Swaps in a minibinder against UreE

An isoleucine on a helix of the target, with lysines and glutamates nearby, lies against five side chains of the starting binder. The target is the urease accessory protein UreE from Niallia, possibly just one domain of it, and the binder has 65 residues.

Target sequence: MIVEQIITNMEEMEKEEIIKRHIEKVYLESDHLVKRIQRVTTDHGKEIGIRLKEPRDLTAGDVLYMDDKNLIVVDVLSDDLLVIQPRSLKEMGTIAHQLGNRHLPAQFEDDVMLVQYDYLVEELLQDLQIPFKREERKVKQAFRHIGHSHE

Starting binder: MDLYEELFAELFGEEAAEKYRADLAELARAKTEAEARRALRRDARDDPDFMDFFYRVLAYLEYNN

A model of the two together, with the target as the first chain:
Amino acid sequence: MIVEQIITNMEEMEKEEIIKRHIEKVYLESDHLVKRIQRVTTDHGKEIGIRLKEPRDLTAGDVLYMDDKNLIVVDVLSDDLLVIQPRSLKEMGTIAHQLGNRHLPAQFEDDVMLVQYDYLVEELLQDLQIPFKREERKVKQAFRHIGHSHE
Amino acid sequence: MDLYEELFAELFGEEAAEKYRADLAELARAKTEAEARRALRRDARDDPDFMDFFYRVLAYLEYNN
């Protein structure tokens, strides 16, 4: 099976449309979401060639295949993350500036900043006394390096 | 009528849906995977058709907060 385009995402589907279908999953490392061309295997052992025609990343919940009875969906393996929890805009600005100067990829959710675990970042956060926690979490999109364009 | 009971009946028959009516009602109330697993009774857990349906609901919950 060759997949040349993403059909939809689970977040865009109605509850009934999801639950009426059997679900197979393709588990990907988060850094593999940027690979538009790759060979993958479902949790049921089905081999799939991904060869996207459009210049986009895969995201968690992307539907690779859909028929009346079946879905094949991208699922993302957990990353070891630092969940940075600044208490103010000044703290967020401080840490974002510091990590941006180090060219570290980051994602943002509401008032938190997510980066992949790095002991030097952990030490920096401790030195700056900025609250954080370390946890395993599934991200929805790949971490991308600052200054690179996906086009 | 409960959406999950209706869907289960279409997939696995009305007799099966009646058997698991209480389980399907509890599953419909769950908002997280932890809540869904906590409500999972032994008879339902041991039925492959129920567990197939259960994992579809878990997949829905994962992507729809």
């Amino acid at each position: 099976m060759i997949v040349e385009q993403i059909i939809t995402n689970m977040e865009e589907m109605e509850k009934e449309e999801i639950i009426k279908r059997h679900i197979e999953k393709v588990y990907l490392e988060s850094d593999h979401l940027v690979k538009r061309i790759q060979r993958v295997t479902t949790d049921h052992g089905k081999e799939i060639g991904i060869r996207l025609k459009e210049p986009r990343d895969l995201t968690a919940g992307d539907v690779l295949y859909m028929d009346d009875k079946n879905l094949i969906v991208v699922d993302v393996l957990s990353d070891d993350l630092l969940v940075i929890q600044p208490r103010s805009l000044k703290e967020m600005g401080t840490i974002a500036h510091q990590l941006g100067n180090r060219h570290l990829p980051a994602q943002f959710e509401d008032d938190v900043m997510l980066v992949q675990y790095d002991y030097l970042v952990e030490e920096l956060l401790q030195d700056l006394q900025i609250p954080f926690k370390r946890e395993e979490r599934k991200v929805k999109q790949a971490f991308r390096h600052i200054g690179h364009s996906h086009e | 009528m409960d959406l999950y009971e209706e869907l289960f009946a279409e997939l696995f028959g009305e007799e099966a849906a009646e058997k698991y009516r209480a389980d399907l009602a509890e599953l419909a109330r769950a908002k997280t995977e932890a809540e869904a697993r906590r409500a999972l009774r032994r008879d339902a857990r041991d039925d492959p058709d129920f567990m197939d349906f259960f994992y579809r609901v878990l997949a829905y919950l994962e992507y729809n907060n």

All structures and binding outcomes here are computed, and none is measured. Each variant is built on the baseline, the best design so far, and compared with it. Swaps are always in the binder.

Variant 1 changes leucine 11 to phenylalanine, phenylalanine 53 to leucine and glutamate 62 to arginine. Leu11 grazes target Ile19 and Lys20, Phe53 rests on Ile19, and Glu62 forms salt bridges with target Lys25 and Lys138, close to the like-charged Asp75. The prediction is that this weakens binding. Phe11 meets Lys20, Leu53 hardly reaches Ile19, and Arg62 pairs with Asp75 but sits near the positive Lys138. Thinner cover on Ile19 may contribute, though no swap is isolated.

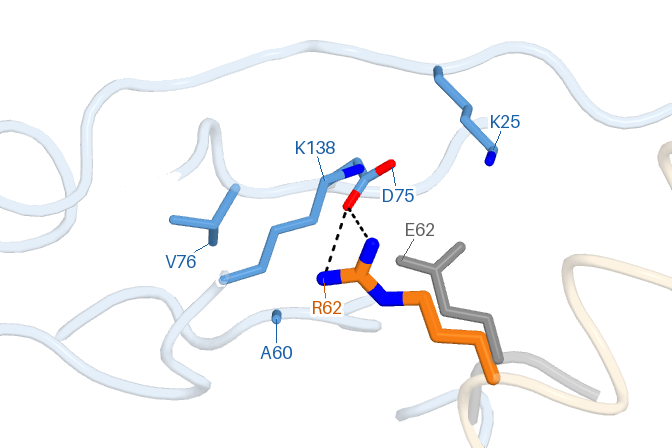
Glutamate 62 to arginine, with the old side chain gray, the new one orange, and target residues including Lys25, Asp75 and Lys138 blue. Only one of the repeated predictions is pictured each time, with dashes for its possible hydrogen bonds; the text counts only contacts that most of the models share.

Variant 2 changes leucine 3 to glutamate and leucine 11 to threonine. Leu3 lies against target Lys15, and Leu11 skims Ile19 and Lys20. The pair is predicted to enhance affinity and becomes the baseline. Glu3 forms a salt bridge with Lys15, despite the nearby target Glu16, while Thr11 just brushes Lys20. Binder Arg56 and Ala59 also gain contact with target Ile23. The charge pair may help, as may a polar residue at the rim, but the credit cannot be divided.

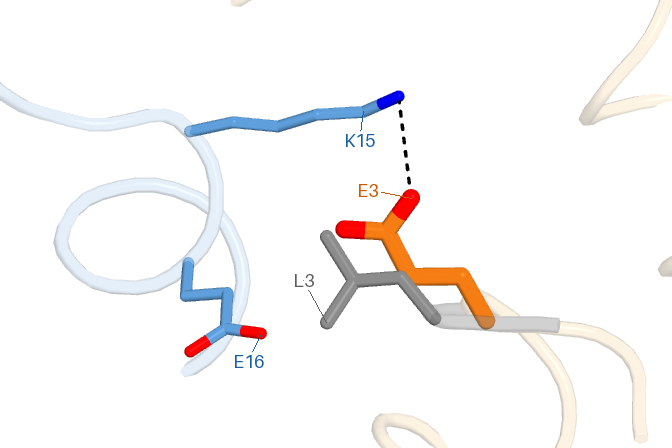
Leucine 3 to glutamate, beside target Lys15 and Glu16.

Variant 3 changes leucine 7 to alanine, threonine 11 to valine and asparagine 64 to arginine. Leu7 sits on target Ile19, Thr11 grazes Lys20, and Asn64 lightly touches Met10, Glu11, Met13 and Ile18. The modelled complex binds far less tightly. Ala7 touches Glu16 and Ile19, Val11 meets Lys20, and Arg64 pairs with Glu11. However, binder Arg56 loses its packing and backbone hydrogen bond at Ile19, and binder Glu6 and Glu10 approach target Glu16. Shrinking Leu7 may let the helix settle into a poorer position.

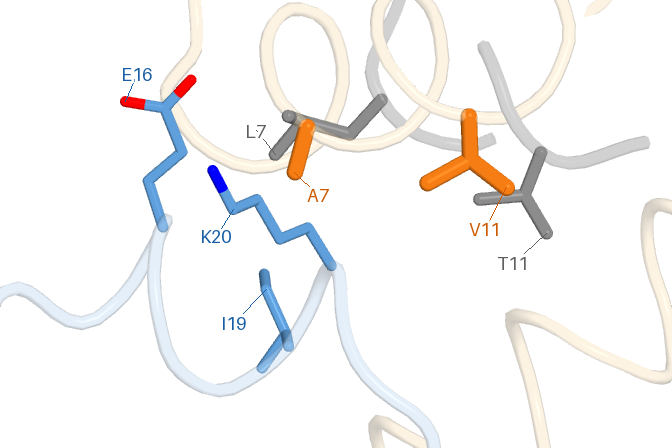
Leucine 7 to alanine and threonine 11 to valine, with target Glu16, Ile19 and Lys20.

Variant 4 changes phenylalanine 54 to leucine and glutamate 62 to arginine. Phe54 has no lasting target contact, and Glu62 bridges target Lys25 and Lys138. These swaps yield a binder predicted to be about equivalent, so the baseline stays. Leu54 also remains clear of the target. Arg62 pairs with Asp75 and rests on Lys138, but shares its charge with both lysines. This mixed patch seems to offer either charge both attraction and repulsion.

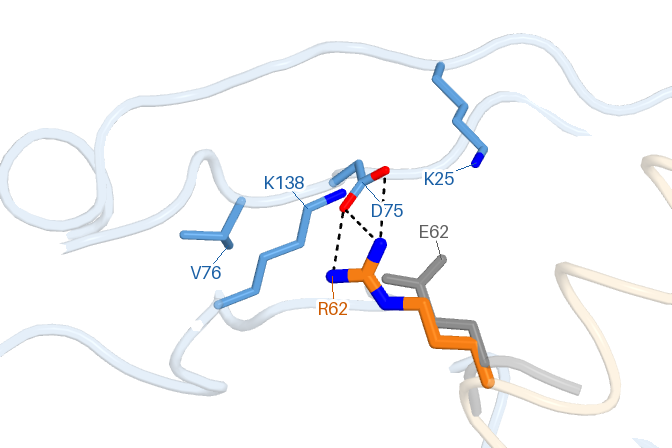
Glutamate 62 to arginine, among target Lys25, Asp75 and Lys138.

Variant 5 changes glutamate 3 to glutamine, arginine 56 to tryptophan and tyrosine 60 to tryptophan. Glu3 pairs with target Lys15. Arg56 hydrogen-bonds to the backbone of target Ile19, Lys20 and Arg21, and Tyr60 covers Lys15, Ile18 and Ile19. Predicted binding deteriorates sharply. The binder has no reliable placement, so no new contacts can be described. Tryptophan cannot reproduce arginine's fan of hydrogen bonds, and two bulky rings may crowd the site, though the cause is unresolved.

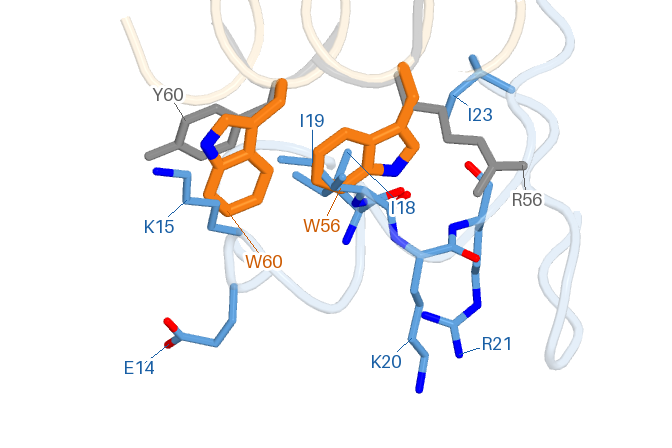
Arginine 56 and tyrosine 60 to tryptophan, overlaid on the baseline pose near target Lys15, Ile19, Lys20 and Arg21.

Variant 6 changes tyrosine 4 to tryptophan, in the first helix, where the ring lies on target Lys15 and Ile19. The swap is expected to weaken binding. Trp4 keeps both contacts, but binder Tyr60 leaves Ile19 and Ala59 leaves Ile23. The larger ring probably displaces its neighbors.

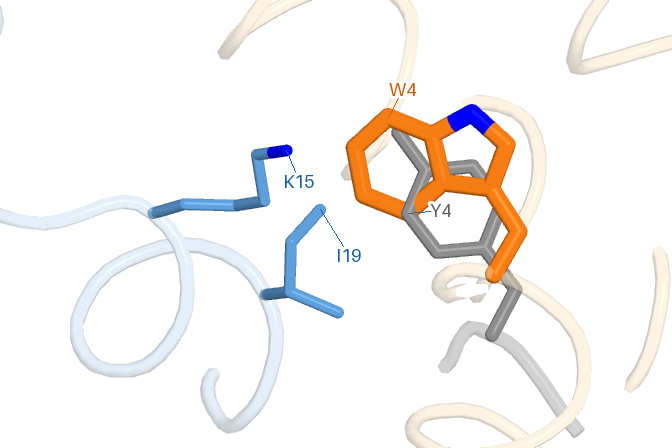
Tyrosine 4 to tryptophan, with target Lys15 and Ile19.

Variant 7 changes lysine 19 to arginine, in the binder's second helix, where it makes no steady target contact. This is predicted to roughly preserve affinity and is not kept. Arg19 is equally uninvolved, as one might expect of a charge-conserving swap away from the interface.

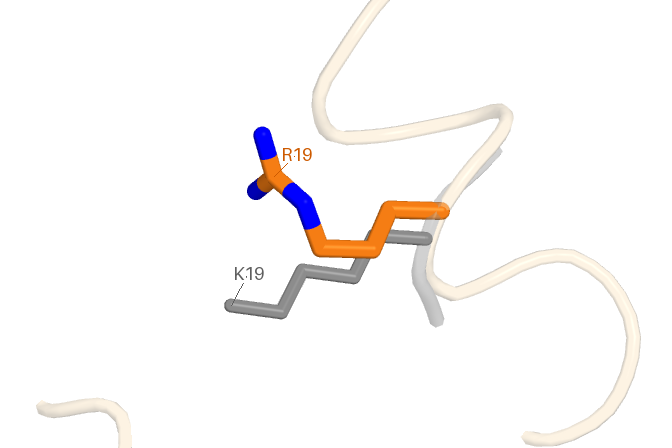
Lysine 19 to arginine, with no target residue near enough to draw.

Variant 8 changes tyrosine 63 to phenylalanine. In the baseline, Tyr63 lies against target Met10, Glu11, Ala60 and Gly61, and hydrogen-bonds to the Gly61 backbone. The computed complex binds more tightly, and this becomes the baseline. Phe63 gives up the hydrogen bond and Glu11, keeps the other contacts and adds Val73. Dropping the hydroxyl likely lets the ring sit better in this largely nonpolar pocket.

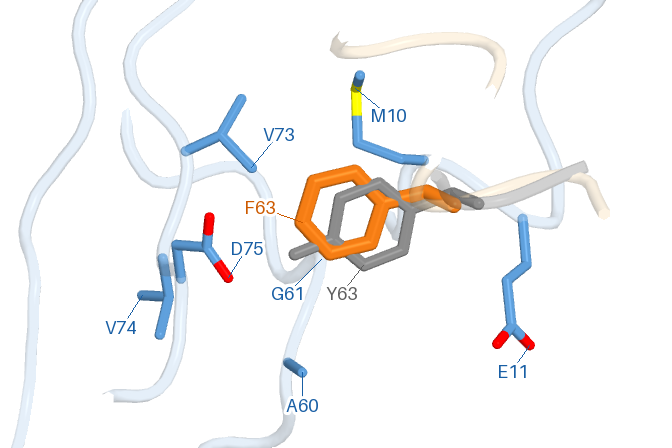
Tyrosine 63 to phenylalanine, among target Met10, Ala60, Gly61 and Val73.

Variant 9 changes asparagine 64 to histidine, in the binder's tail, which hydrogen-bonds to the backbone of target Met10. It yields a binder of about the same predicted affinity, and Asn64 stays. His64 keeps that bond, adds one to the Met13 backbone and touches Glu11. Extra contacts from a possibly mobile tail appear to be worth little.

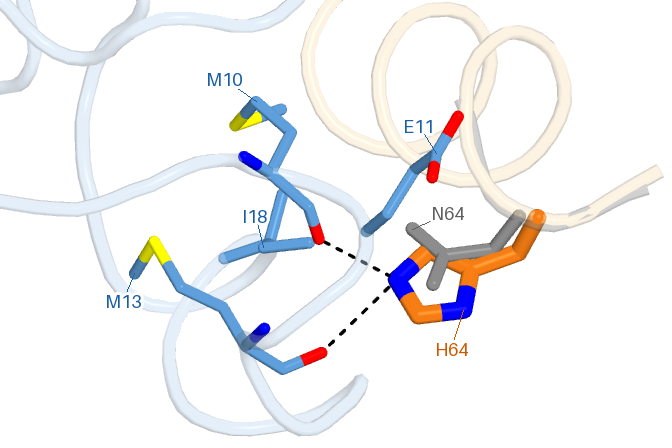
Asparagine 64 to histidine, near target Met10, Glu11 and Met13.

Variant 10 changes threonine 11 to phenylalanine, where the small side chain only brushes target Lys20. Modelled binding deteriorates. Phe11 rests against Lys20, but binder Tyr60 loses Ile19. A gain at the rim seems to cost packing at the center.

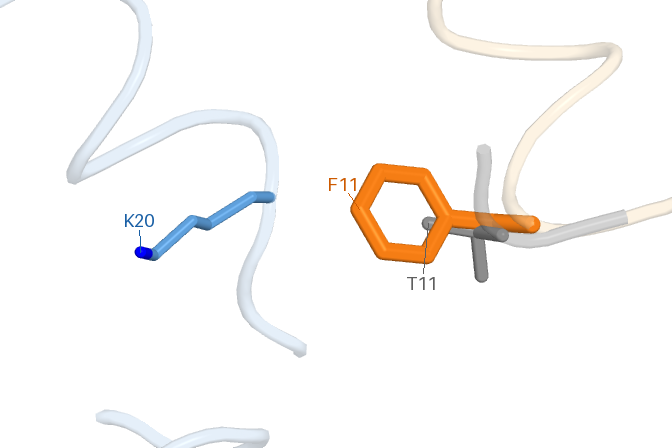
Threonine 11 to phenylalanine, beside target Lys20.

Variant 11 changes alanine 59 to tyrosine, in the fifth helix, where the methyl group touches target Ile23. The prediction is much weaker binding. Tyr59 reaches Met10, Ile23, Lys25, Val73 and Asp75, yet binder Asp52 stops packing on His22, Glu62 loses its bridge to Lys25, and Phe63 leaves Val73. The ring probably wedges the helix away from its other partners.

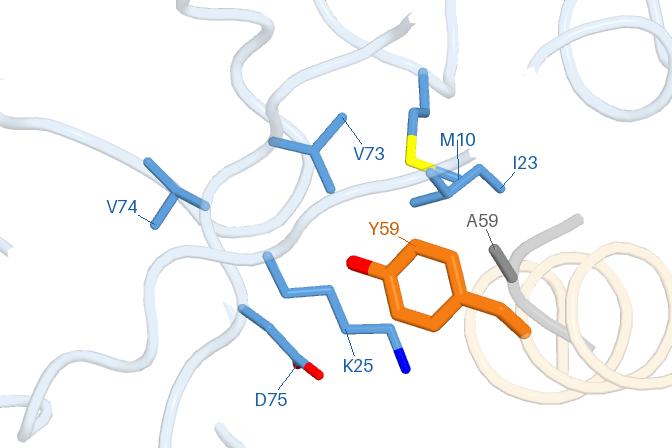
Alanine 59 to tyrosine, with target Met10, Ile23, Lys25, Val73 and Asp75.

Variant 12 combines threonine 11 to phenylalanine with alanine 59 to tyrosine, replacing residues that touch target Lys20 lightly and Ile23 directly. It is predicted to reduce affinity greatly. Phe11 now meets target Lys69, while Tyr59 makes the same contacts as before, with the same losses around it. The second ring apparently does nothing to relieve the crowding.

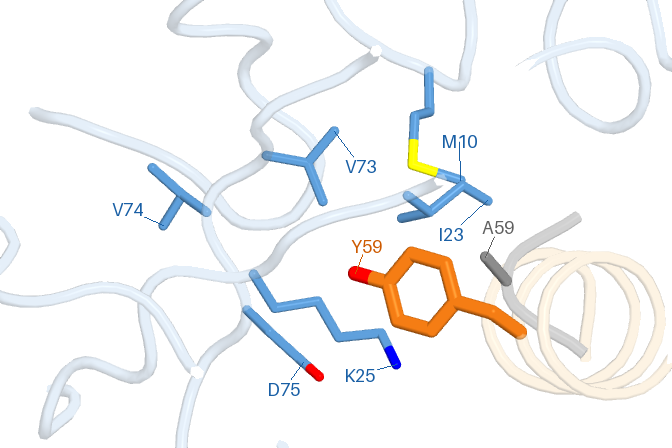
Alanine 59 to tyrosine in variant 12, near target Ile23, Lys25 and Val73.

Variant 13 changes aspartate 43 to isoleucine and alanine 59 to tyrosine. Asp43, in the fourth helix, has no regular target contact, and Ala59 touches target Ile23. The complex is computed to bind far less tightly. Its arrangement is too uncertain to read contacts from. Tyr59 alone carries a large predicted penalty, so the effect of Ile43 is unknown.

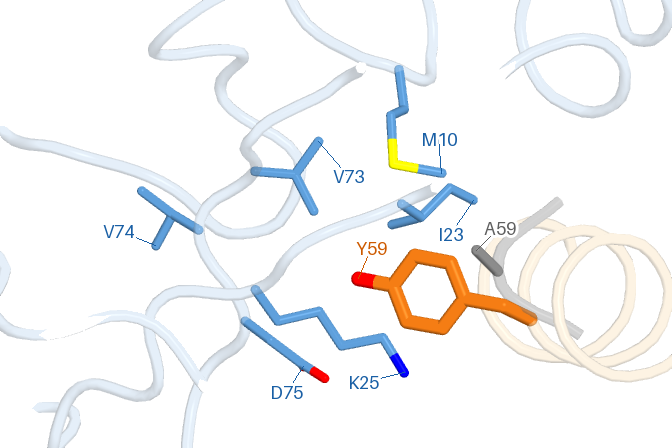
Alanine 59 to tyrosine in variant 13, with target Met10, Ile23 and Val73.

Variant 14 changes tyrosine 4 to aspartate, tyrosine 60 to arginine and phenylalanine 63 to tyrosine. Tyr4 and Tyr60 both cover target Lys15 and Ile19, and Phe63 fills the pocket by Met10 and Val73. Together the swaps yield a far looser binder in the prediction. No trustworthy pose emerges. Replacing two rings around Ile19 with charges plausibly strips its nonpolar cover, and the hydroxyl at 63 is already disfavored.

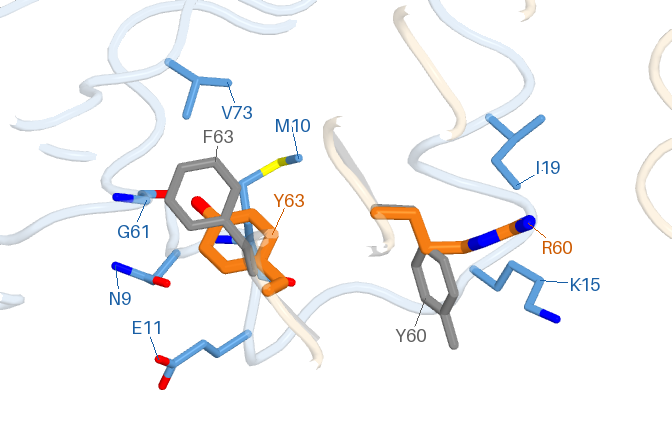
Phenylalanine 63 to tyrosine and tyrosine 60 to arginine, overlaid on the baseline pose near target Met10, Lys15, Ile19 and Val73.

Variant 15 changes glutamate 3 to threonine, glutamate 10 to asparagine and glutamate 62 to glutamine. Glu3 pairs with target Lys15 near Glu16, Glu10 has no persistent contact, and Glu62 bridges Lys25 and Lys138 near Asp75. Predicted binding improves, making this the baseline. Thr3 and Asn10 hold no steady contacts, but binder Met1 settles on Lys15 and Glu16, with Asp2 near that glutamate. Gln62 hydrogen-bonds to both Lys25 and Asp75. A neutral amide can partner either charge, which may explain the gain, though the three swaps are not separated.

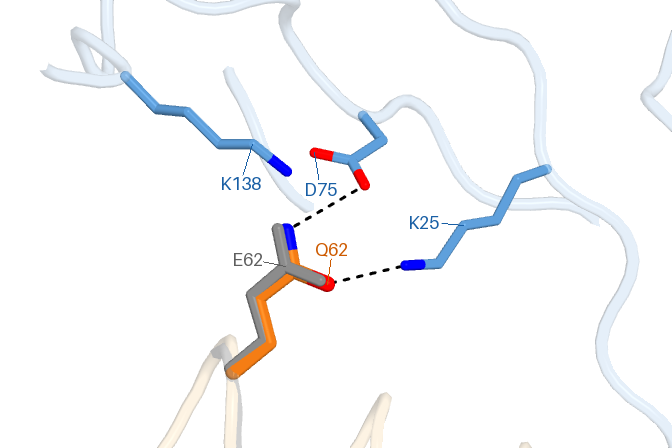
Glutamate 62 to glutamine, with target Lys25, Asp75 and Lys138.

Variant 16 changes alanine 59 to leucine, at the contact with target Ile23. It is expected to weaken binding greatly. Leu59 adds Met10, but binder Asp52 stops packing on His22, Gln62 loses its bond to Lys25, and Phe63 leaves Val73. The pattern echoes tyrosine here, suggesting that bulk is the problem.

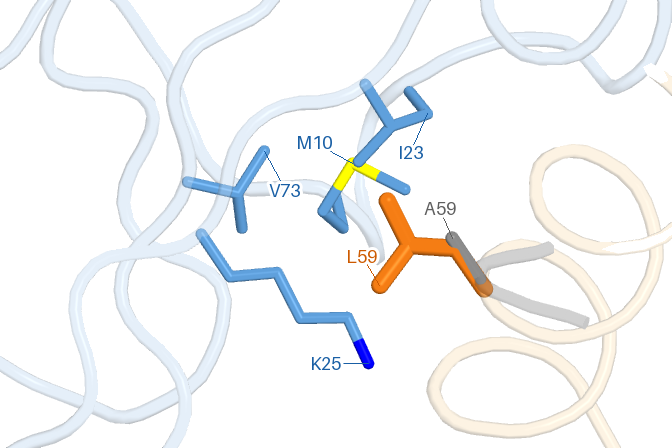
Alanine 59 to leucine, among target Met10, Ile23, Lys25 and Val73.

The best design is variant 15, carrying Thr3, Asn10, Thr11, Gln62 and Phe63. It is predicted to bind far better than the start, with a confidently modelled interface.

Final binder: MDTYEELFANTFGEEAAEKYRADLAELARAKTEAEARRALRRDARDDPDFMDFFYRVLAYLQFNN

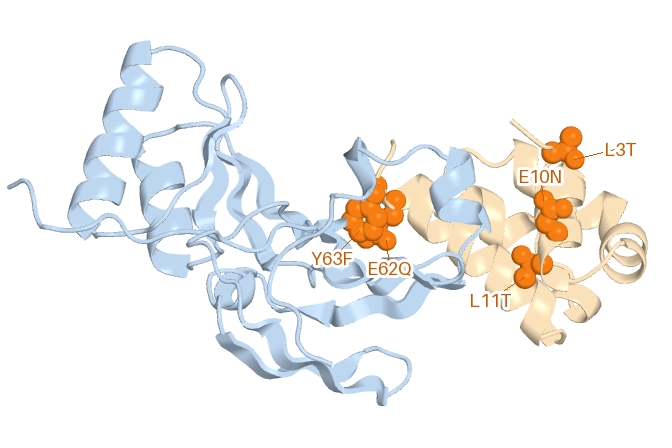
The whole final complex, with the target pale blue, the binder pale orange and side chains that differ from the start as orange spheres.

The predictions favor a snug nonpolar cover for target Ile19, supplied by binder Tyr4, Leu7, Phe53, Val57 and Tyr60, with Arg56 bonding to the adjacent target backbone and Asp52 to His22. Several of these are never varied alone, so their roles rest largely on the modelled contacts. Position 59 favors tiny alanine against target Ile23, and position 63 a ring without a hydroxyl beside Met10 and Val73. Neutral glutamine at 62 appears to suit the mixed charges of target Lys25 and Asp75, while the salt bridge from position 3 seems dispensable. The predictions disfavor larger rings at 4 and 11, bulk at 59, and combinations that shrink or charge the residues covering Ile19.